A nanobody against the DUF3024 domain-containing protein from Amycolatopsis

The chemical problem at this site is that it asks for several kinds of contact at once. Greasy side chains (tryptophan, leucine, valine, isoleucine) lie among a scatter of arginines, a histidine and a few glutamates, so a binder has to cover the oily patches while placing polar and charged groups where their partners are. The target is a DUF3024 domain-containing protein from Amycolatopsis, and the sequence used here may be only one domain of it. The binder is a nanobody, a single antibody domain that makes contact mostly through its three loops, CDR1, CDR2 and CDR3. All structures and all verdicts on binding below are computed; no experiment stands behind them.

Residues are numbered sequentially along each chain, not by an antibody scheme.

Target sequence: MAIPELALRQIERWCAQRVPEHLRDRLRVECRVRDGVVTIVELRTDDDSEQGIAQLRFDEFGIWSMLRSDGRGGWLADPDAPVASTPPPLLSEI

Starting nanobody: QVQLVESGGGLVQVGGSLRLSCVVSGSIGSLNIIGWYRQAPGKRREMVADILSERSIFYAGSVKGRFTISRDNAKKTSYLQMNNVKPEDTGVYYCRLDDDDDYWGQGTQVTVSS

Backbone model:
Amino acid sequence: MAIPELALRQIERWCAQRVPEHLRDRLRVECRVRDGVVTIVELRTDDDSEQGIAQLRFDEFGIWSMLRSDGRGGWLADPDAPVASTPPPLLSEI
Amino acid sequence: QVQLVESGGGLVQVGGSLRLSCVVSGSIGSLNIIGWYRQAPGKRREMVADILSERSIFYAGSVKGRFTISRDNAKKTSYLQMNNVKPEDTGVYYCRLDDDDDYWGQGTQVTVSS
């Protein structure tokens, strides 16, 4: 199911607001969109490294859920994370 | 509503060490940058260190190798370990939480004496 445009803009705005202006040439938080999955990444521009932070997944019923990075390139379910019809409740838990 | 309280400032001799703490209270569930800034009399407030995660830590050139920033999310606390201090490190040290709004503590004085 395709991600709603409003939801994607909410995620993108949240990502853009994570890093203050003075660090934006050295660090960014960005989202990568693929097939109903939004992967939020930490991008270190001074050494070109990228690390996953969380994945937000939009299912066939219009429900968002979240996985957290395990710090090693993998993803873990978080049974305490909310499910919601919009991104902000999940974004507030990252 | 977020509040930040710095502690650990004081008088320290050149070459000595001092550890500052910043306790954050209130609701913080979003990914945020915690920073330490300092201001000497008559100068602008300047960045000292920023931390997003243990893998994303940034220092001003003047303190790199001497200061270490860390955070303990369970305690909602950031630490600034100041080693081999110099007279130019004298100033009021503030912690900052960069959320939707900028939050600042009231500051803790560090004075480096020879």

In the starting model, the binder's Leu31 in CDR1 lies against the target's Trp14, Arg18, Ile53 and Ile94. In CDR2, Phe58 covers Leu23, Arg26, Leu27 and Arg44, and Asp50 hydrogen-bonds to His22. In CDR3, Asp99 and Asp100 both form salt bridges with Arg18. Each mutant below is compared with the parent sequence, meaning the best design so far.

The first mutant carries the substitution glycine 29 to tyrosine, in CDR1. It is predicted to strengthen binding, and it becomes the parent sequence. Gly29 sits at the edge of the interface, lightly touching the target's Ser92 and Ile94. Tyr29 makes similarly light contact with Arg18 and Ser92, while the neighboring Leu31 gains contact with Val29. The larger aromatic side chain probably covers more surface, but contacts this slim explain the gain only in part.

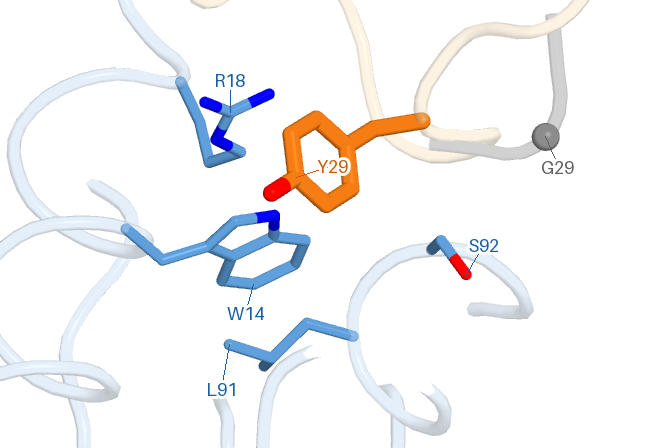
Glycine 29 to tyrosine, with the old side chain in gray, the new one in orange, and the target's Trp14, Arg18, Leu91 and Ser92 in blue. Each close-up shows one of several predicted models, with close polar atoms joined by dashes; the text goes by what most predictions agree on, which may be fewer bonds.

The next mutant has the substitution leucine 31 to phenylalanine, in CDR1. It is expected to be a much weaker binder, and the parent sequence stays. Leu31 rests on the target's Trp14, Arg18, Val29 and Ile53, and its backbone hydrogen-bonds to Arg18. With Phe31 the model finds no placement it trusts. Phenylalanine is just as greasy as leucine, so the contacts do not explain the failure; its different shape may be at fault.

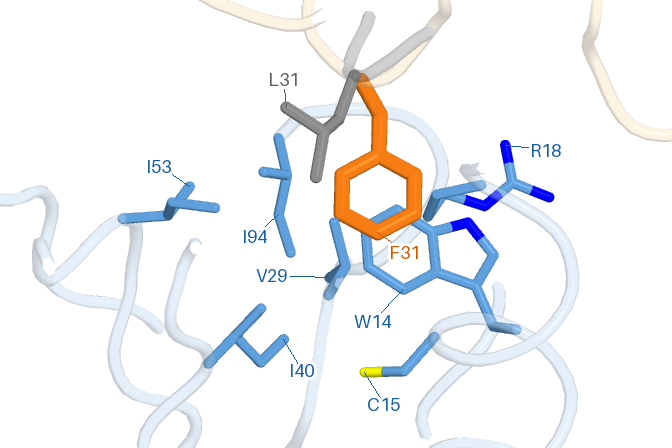
Leucine 31 to phenylalanine, laid onto the earlier design's pose, with the target's Trp14, Cys15, Arg18, Val29, Ile40, Ile53 and Ile94.

Arginine 96 to isoleucine is a substitution at the base of CDR3. The mutant is much less likely to bind, by the model, and is not carried forward. Arg96 has only a glancing contact with the target's His22, yet without it the predicted complex loses any dependable arrangement. As an inference, the arginine may matter more inside the binder, where its positive charge sits in a loop rich in aspartates.

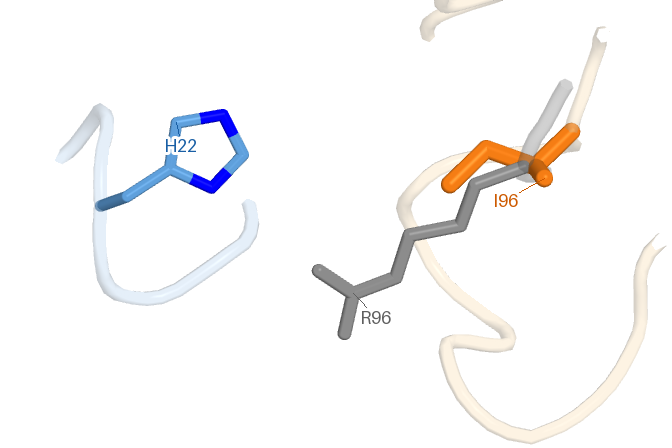
Arginine 96 to isoleucine, beside the target's His22.

Position 31 comes up again with the substitution leucine 31 to tyrosine. This mutant is predicted to stabilize the complex, and it becomes the parent sequence. Tyr31 keeps every contact that Leu31 had, including the backbone hydrogen bond to Arg18. It also reaches the target's Ile94 and hydrogen-bonds to Glu42. The likely reason is that tyrosine offers both an aromatic ring for the greasy patch and a polar hydroxyl for the glutamate beside it.

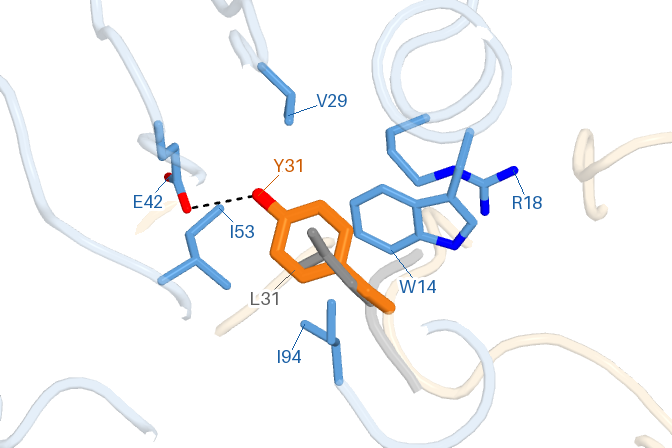
Leucine 31 to tyrosine, with the target's Trp14, Arg18, Val29, Glu42, Ile53 and Ile94.

In CDR2, the next substitution is arginine 55 to asparagine. Predicted binding is far weaker, and the parent sequence stays. The only steady contact of Arg55 in the parent is a hydrogen bond from its backbone to the target's Arg44. With Asn55, the model no longer gives a credible complex. Asparagine is shorter and uncharged, but a backbone bond does not by itself show why the side chain should matter so much.

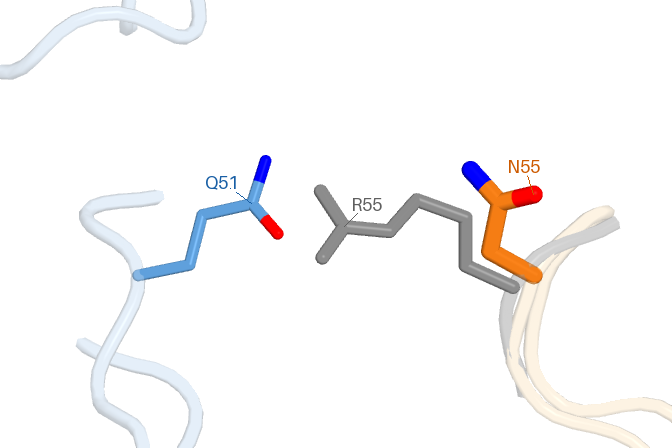
Arginine 55 to asparagine, laid onto the earlier design's pose, with the target's Gln51.

Aspartate 98 to histidine is a substitution in CDR3. The mutant is expected to be a stronger binder, and it is carried forward as the parent sequence. Asp98 only rests against the target's Pro20. His98 keeps that contact, adds Val19, and its side chain hydrogen-bonds to the backbone of Gln17. Histidine probably suits the spot because its ring can lie on small greasy residues and still form a hydrogen bond.

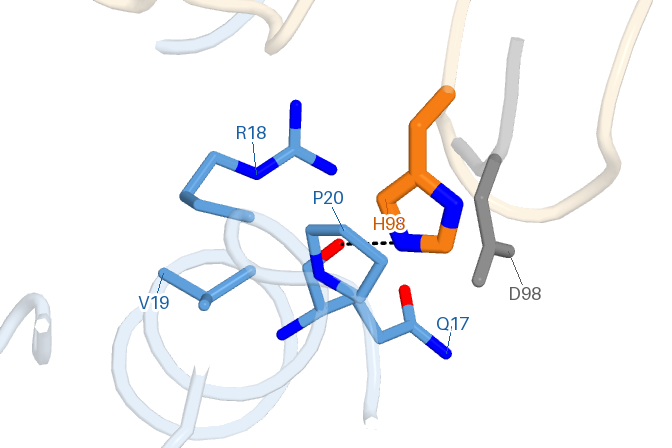
Aspartate 98 to histidine, with the target's Gln17, Arg18, Val19 and Pro20.

The following mutant tests the substitution tyrosine 31 to leucine, which returns CDR1 to its starting residue in the improved background. Predicted binding is about the same, so the parent sequence is kept. Leu31 gives up the hydrogen bond to the target's Glu42 and the contact with Ile94, but still covers Trp14, Arg18, Val29 and Ile53. Meanwhile the side chain of Ser30 gains a hydrogen bond to the backbone of Ile94, which may offset part of the loss.

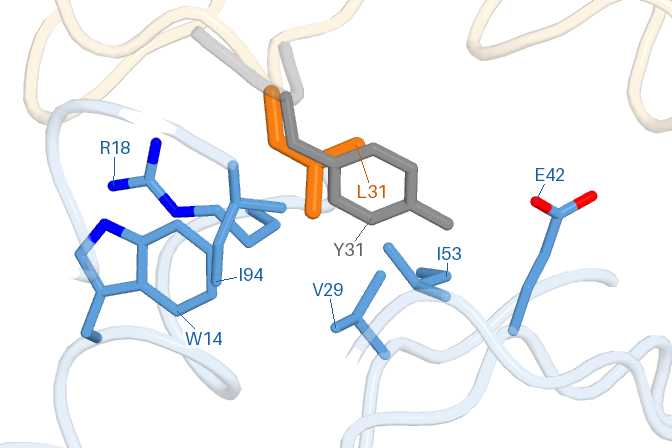
Tyrosine 31 to leucine, with the target's Trp14, Arg18, Val29, Glu42, Ile53 and Ile94.

Next is the substitution arginine 55 to glycine, in CDR2. It is predicted to destabilize the complex severely, and the parent sequence stays. Arg55 lies on the target's Gln51 and bonds through its backbone to Arg44; Gly55 holds no lasting contact. Losses spread to other residues too: Tyr31 drops its backbone bond to Arg18, Ser53 its hydrogen bond to Glu42, and Ser56 its contact with Leu27. Glycine has no side chain and makes a loop more flexible, which may be why the damage extends beyond one position.

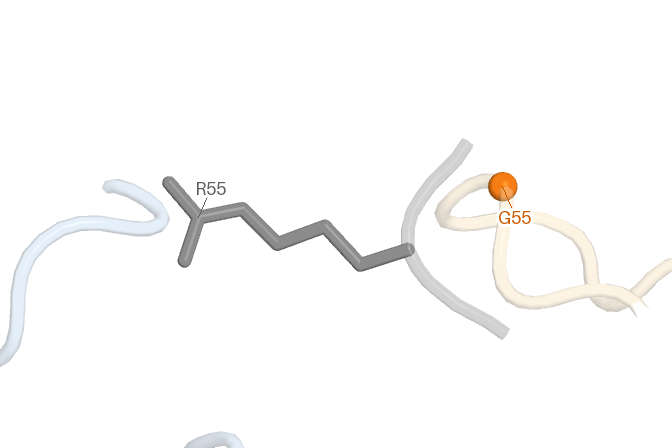
Arginine 55 to glycine, with the old binder laid onto the new pose; no target residue is close enough to be drawn.

At the neighboring CDR2 position, the substitution is glutamate 54 to threonine. This mutant is more likely to bind, by the model, and becomes the parent sequence. Glu54 has no lasting contact, whereas Thr54 touches the target's Glu42 and hydrogen-bonds to it. Ser30 also pairs backbone to backbone with Ser92, although the backbone bonds of Tyr31 and Arg55 and the Ser53 bond to Glu42 disappear. A plausible reason for the net gain is that an acid facing another acid gives way to a small, neutral hydroxyl.

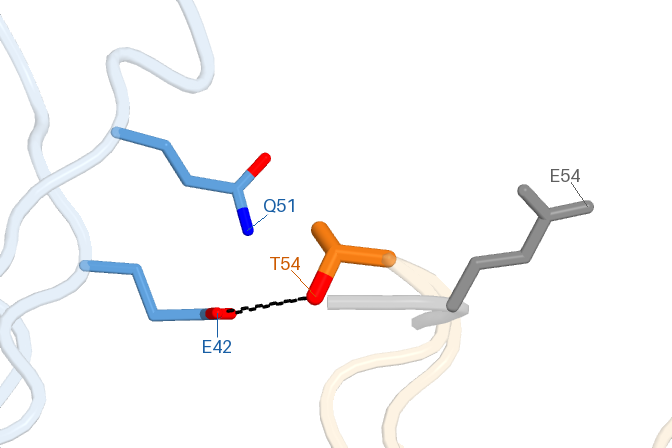
Glutamate 54 to threonine, with the old binder laid onto the new pose and the target's Glu42 and Gln51.

The next mutant combines three substitutions: tyrosine 29 to glycine, leucine 52 to alanine, and serine 56 to glutamine. Together they are predicted to strengthen binding, and all three enter the parent sequence. Tyr29 gives up contacts with the target's Trp14, Arg18 and Ser92, and Ala52 loses most of what Leu52 had on Leu27 and Glu42. Gln56 keeps the hydrogen bond that Ser56 made to Arg44 and adds contact with Leu27 and Arg44. Ser30 now hydrogen-bonds to Arg68 and pairs through its backbone with Glu93. The longer, still polar glutamine may help, but the three changes cannot be separated.

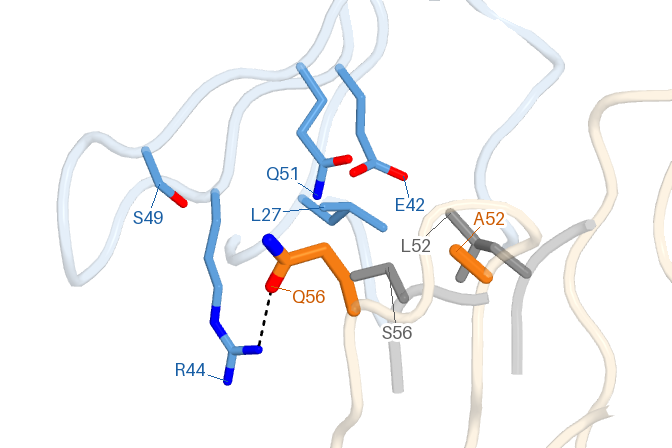
Serine 56 to glutamine and leucine 52 to alanine, with the target's Leu27, Glu42, Arg44, Ser49 and Gln51.

Phenylalanine 58 to histidine is a substitution at the end of CDR2. Predicted binding is much weaker, and the mutant is dropped. Phe58 covers the target's Leu23, Arg26, Leu27 and Arg44; with His58 the model cannot place the binder with any assurance. Histidine is smaller and more polar, so it is probably a poor replacement over two leucines.

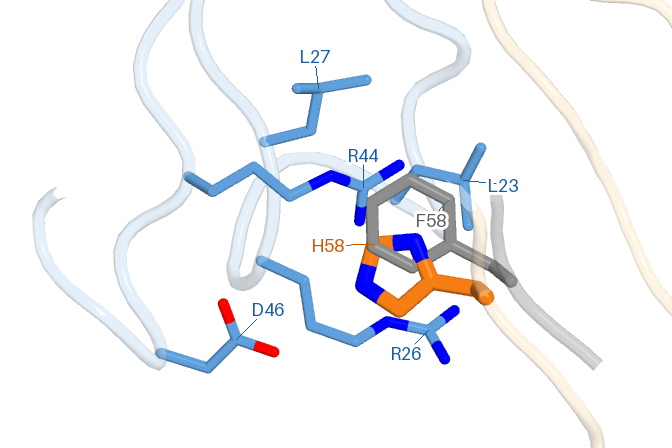
Phenylalanine 58 to histidine, with the target's Leu23, Arg26, Leu27, Arg44 and Asp46.

Threonine 54 to phenylalanine is the next substitution, in CDR2. The mutant is expected to be a far weaker binder, and the parent sequence stays. Thr54 hydrogen-bonds to the target's Glu42 and, through its backbone, to Gln51. Phe54 has neither bond and lies on Gln51 and Ile53 instead. Ser30 turns from its backbone pairing with Glu93 toward Ile94. The likely cost is a polar contact traded for a bulky ring that cannot hydrogen-bond to the glutamate.

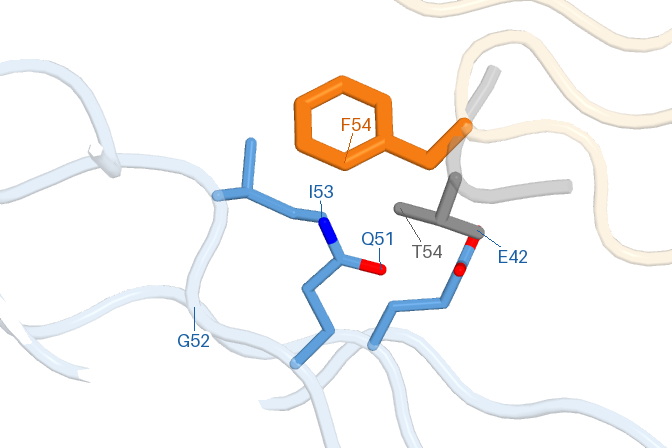
Threonine 54 to phenylalanine, with the target's Glu42, Gln51, Gly52 and Ile53.

Another mutant makes three substitutions at once: serine 30 to lysine, tyrosine 31 to leucine, and phenylalanine 58 to tryptophan. The set is predicted to weaken binding greatly, and none of it is kept. Lys30 brings a positive charge close to the target's Arg68, where Ser30 had a hydrogen bond. Leu31 keeps only Arg18 from its predecessor's contacts, adds Trp14, and loses the bond to Glu42. Trp58 still covers Leu23, Arg26 and Leu27 but not Arg44. Repulsion between the like charges is one likely contributor, though the set does not show which change does the harm.

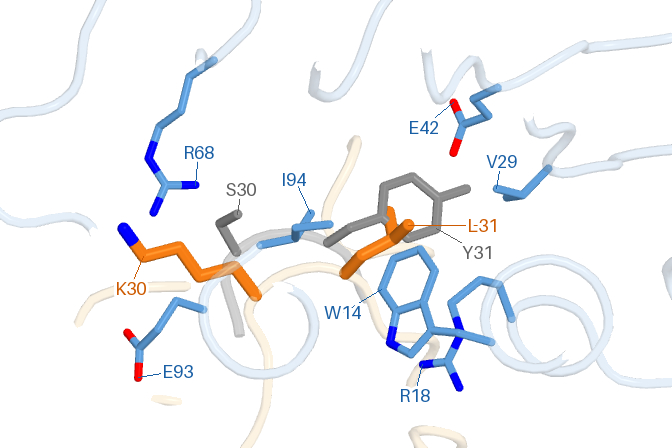
Tyrosine 31 to leucine and serine 30 to lysine, with the target's Trp14, Arg18, Val29, Glu42, Arg68, Glu93 and Ile94.

The next trio of substitutions is tyrosine 31 to phenylalanine, aspartate 50 to serine, and threonine 54 to leucine. By the model this mutant is far less likely to bind, and the parent sequence stays. In the parent, Tyr31 and Thr54 both hydrogen-bond to the target's Glu42, and Asp50 bonds to His22. The mutant yields no reliable pose in which to look for replacements. Phe31 and Leu54 cannot make side-chain hydrogen bonds, which may leave Glu42 unsatisfied, but the share of each change is unknown.

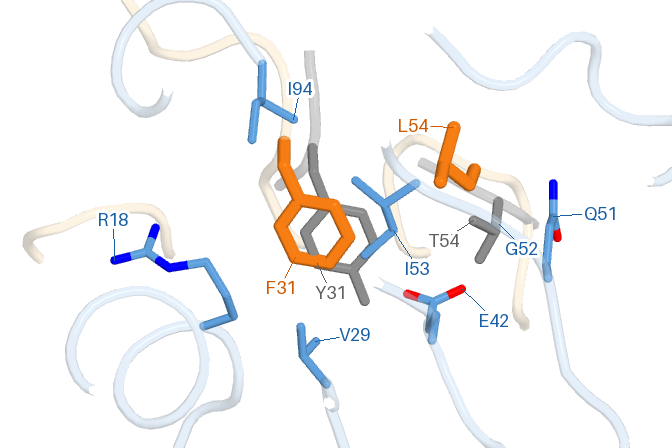
Tyrosine 31 to phenylalanine and threonine 54 to leucine, with the target's Arg18, Val29, Glu42, Gln51, Gly52, Ile53 and Ile94.

Aspartate 50 to tyrosine is a single substitution in CDR2. It is predicted to destabilize the complex strongly, so the parent sequence is unchanged. Asp50 touches the target's Leu23 and hydrogen-bonds to His22; Tyr50 keeps only the leucine. Nearby, Ile33 loses Pro20 and Leu23, and Ser30 loses its backbone pairing with Glu93. A large ring in place of a small acid probably crowds this part of the interface as well as costing the histidine its partner.

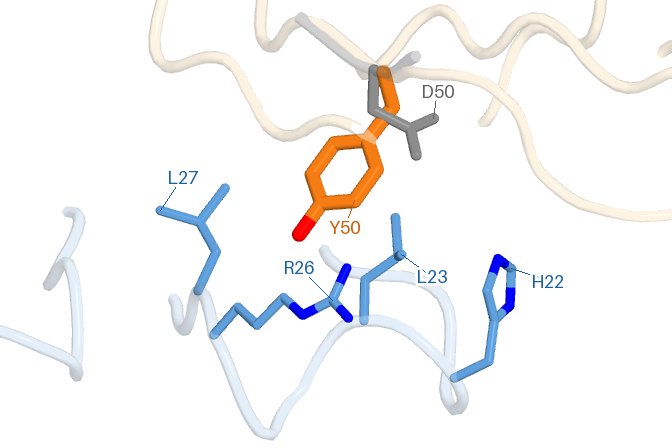
Aspartate 50 to tyrosine, with the target's His22, Leu23, Arg26 and Leu27.

In CDR3, the substitution is aspartate 99 to asparagine. Predicted binding is essentially unchanged, and the parent sequence is kept. In the parent, Asp99 meets the target's Arg18 through a backbone hydrogen bond, not through the salt bridge seen at the start. Asn99 has only slight contact with Gln17 and Arg18. The charge at 99 seems to matter little here, perhaps because Asp100 still offers Arg18 an acid.

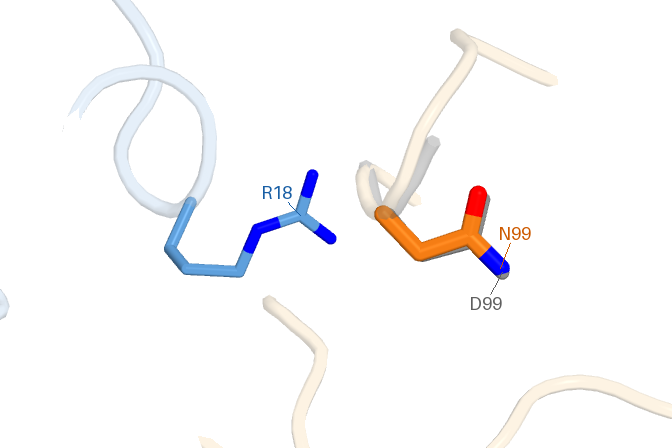
Aspartate 99 to asparagine, with the target's Arg18.

The substitution glutamine 56 to valine returns to CDR2. The mutant is predicted to bind about as well as the parent sequence, which therefore stays. Val56 still touches the target's Arg44 but loses the hydrogen bond to it and the contact with Leu27. Ile57 and Phe58 also lose their contacts with Arg44. The contacts alone would suggest a weaker complex, and they do not explain why the prediction holds level.

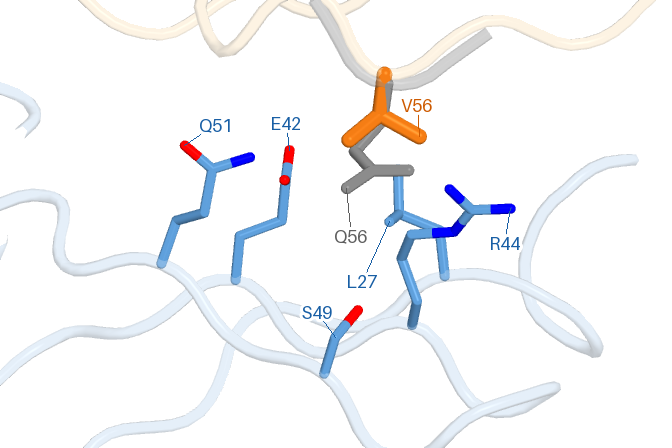
Glutamine 56 to valine, with the target's Leu27, Glu42, Arg44, Ser49 and Gln51.

The best design overall is therefore the triple mutant with Gly29, Ala52 and Gln56, which also carries Tyr31, Thr54 and His98 from earlier steps. It is predicted to bind far more strongly than the starting nanobody.

Best nanobody: QVQLVESGGGLVQVGGSLRLSCVVSGSIGSYNIIGWYRQAPGKRREMVADIASTRQIFYAGSVKGRFTISRDNAKKTSYLQMNNVKPEDTGVYYCRLHDDDDYWGQGTQVTVSS

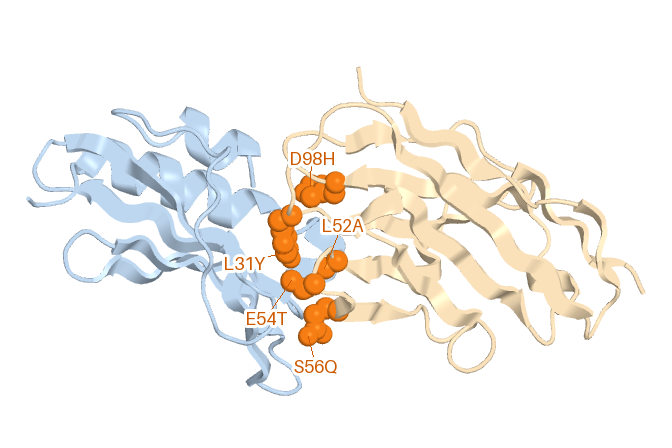
The whole complex, with the target in pale blue, the binder in pale orange, and the side chains that differ from the start as orange spheres.

What this target wants from a binder, as far as the predictions go, is a greasy core ringed by well-matched polar contacts. Position 58 favors phenylalanine over the target's Leu23 and Leu27; histidine fails there, and tryptophan appears only in a failed trio. Position 31 favors tyrosine, which joins the greasy patch to Glu42. Leucine can come close, while phenylalanine fails alone and again in company. Position 54 favors a small side chain with a hydroxyl, also facing Glu42. Glutamate is less favorable there and phenylalanine much worse. Position 50 favors aspartate as a partner for His22, and a bulky tyrosine is best avoided.

In CDR3, histidine at 98 is preferred to aspartate beside Val19 and Pro20. Position 99 tolerates the loss of its charge, while Asp100 keeps a salt bridge with Arg18 and is untested. Arg55 and Arg96 are best left alone, since every replacement tried is far worse, even though their direct contacts are few. Position 56 accepts glutamine or valine about equally. Position 29 stays open: tyrosine helps on its own, yet glycine returns within a better trio. The value of alanine at 52 is likewise unresolved. Near Arg68, an added positive charge looks unwise, though lysine 30 was tried only alongside other changes.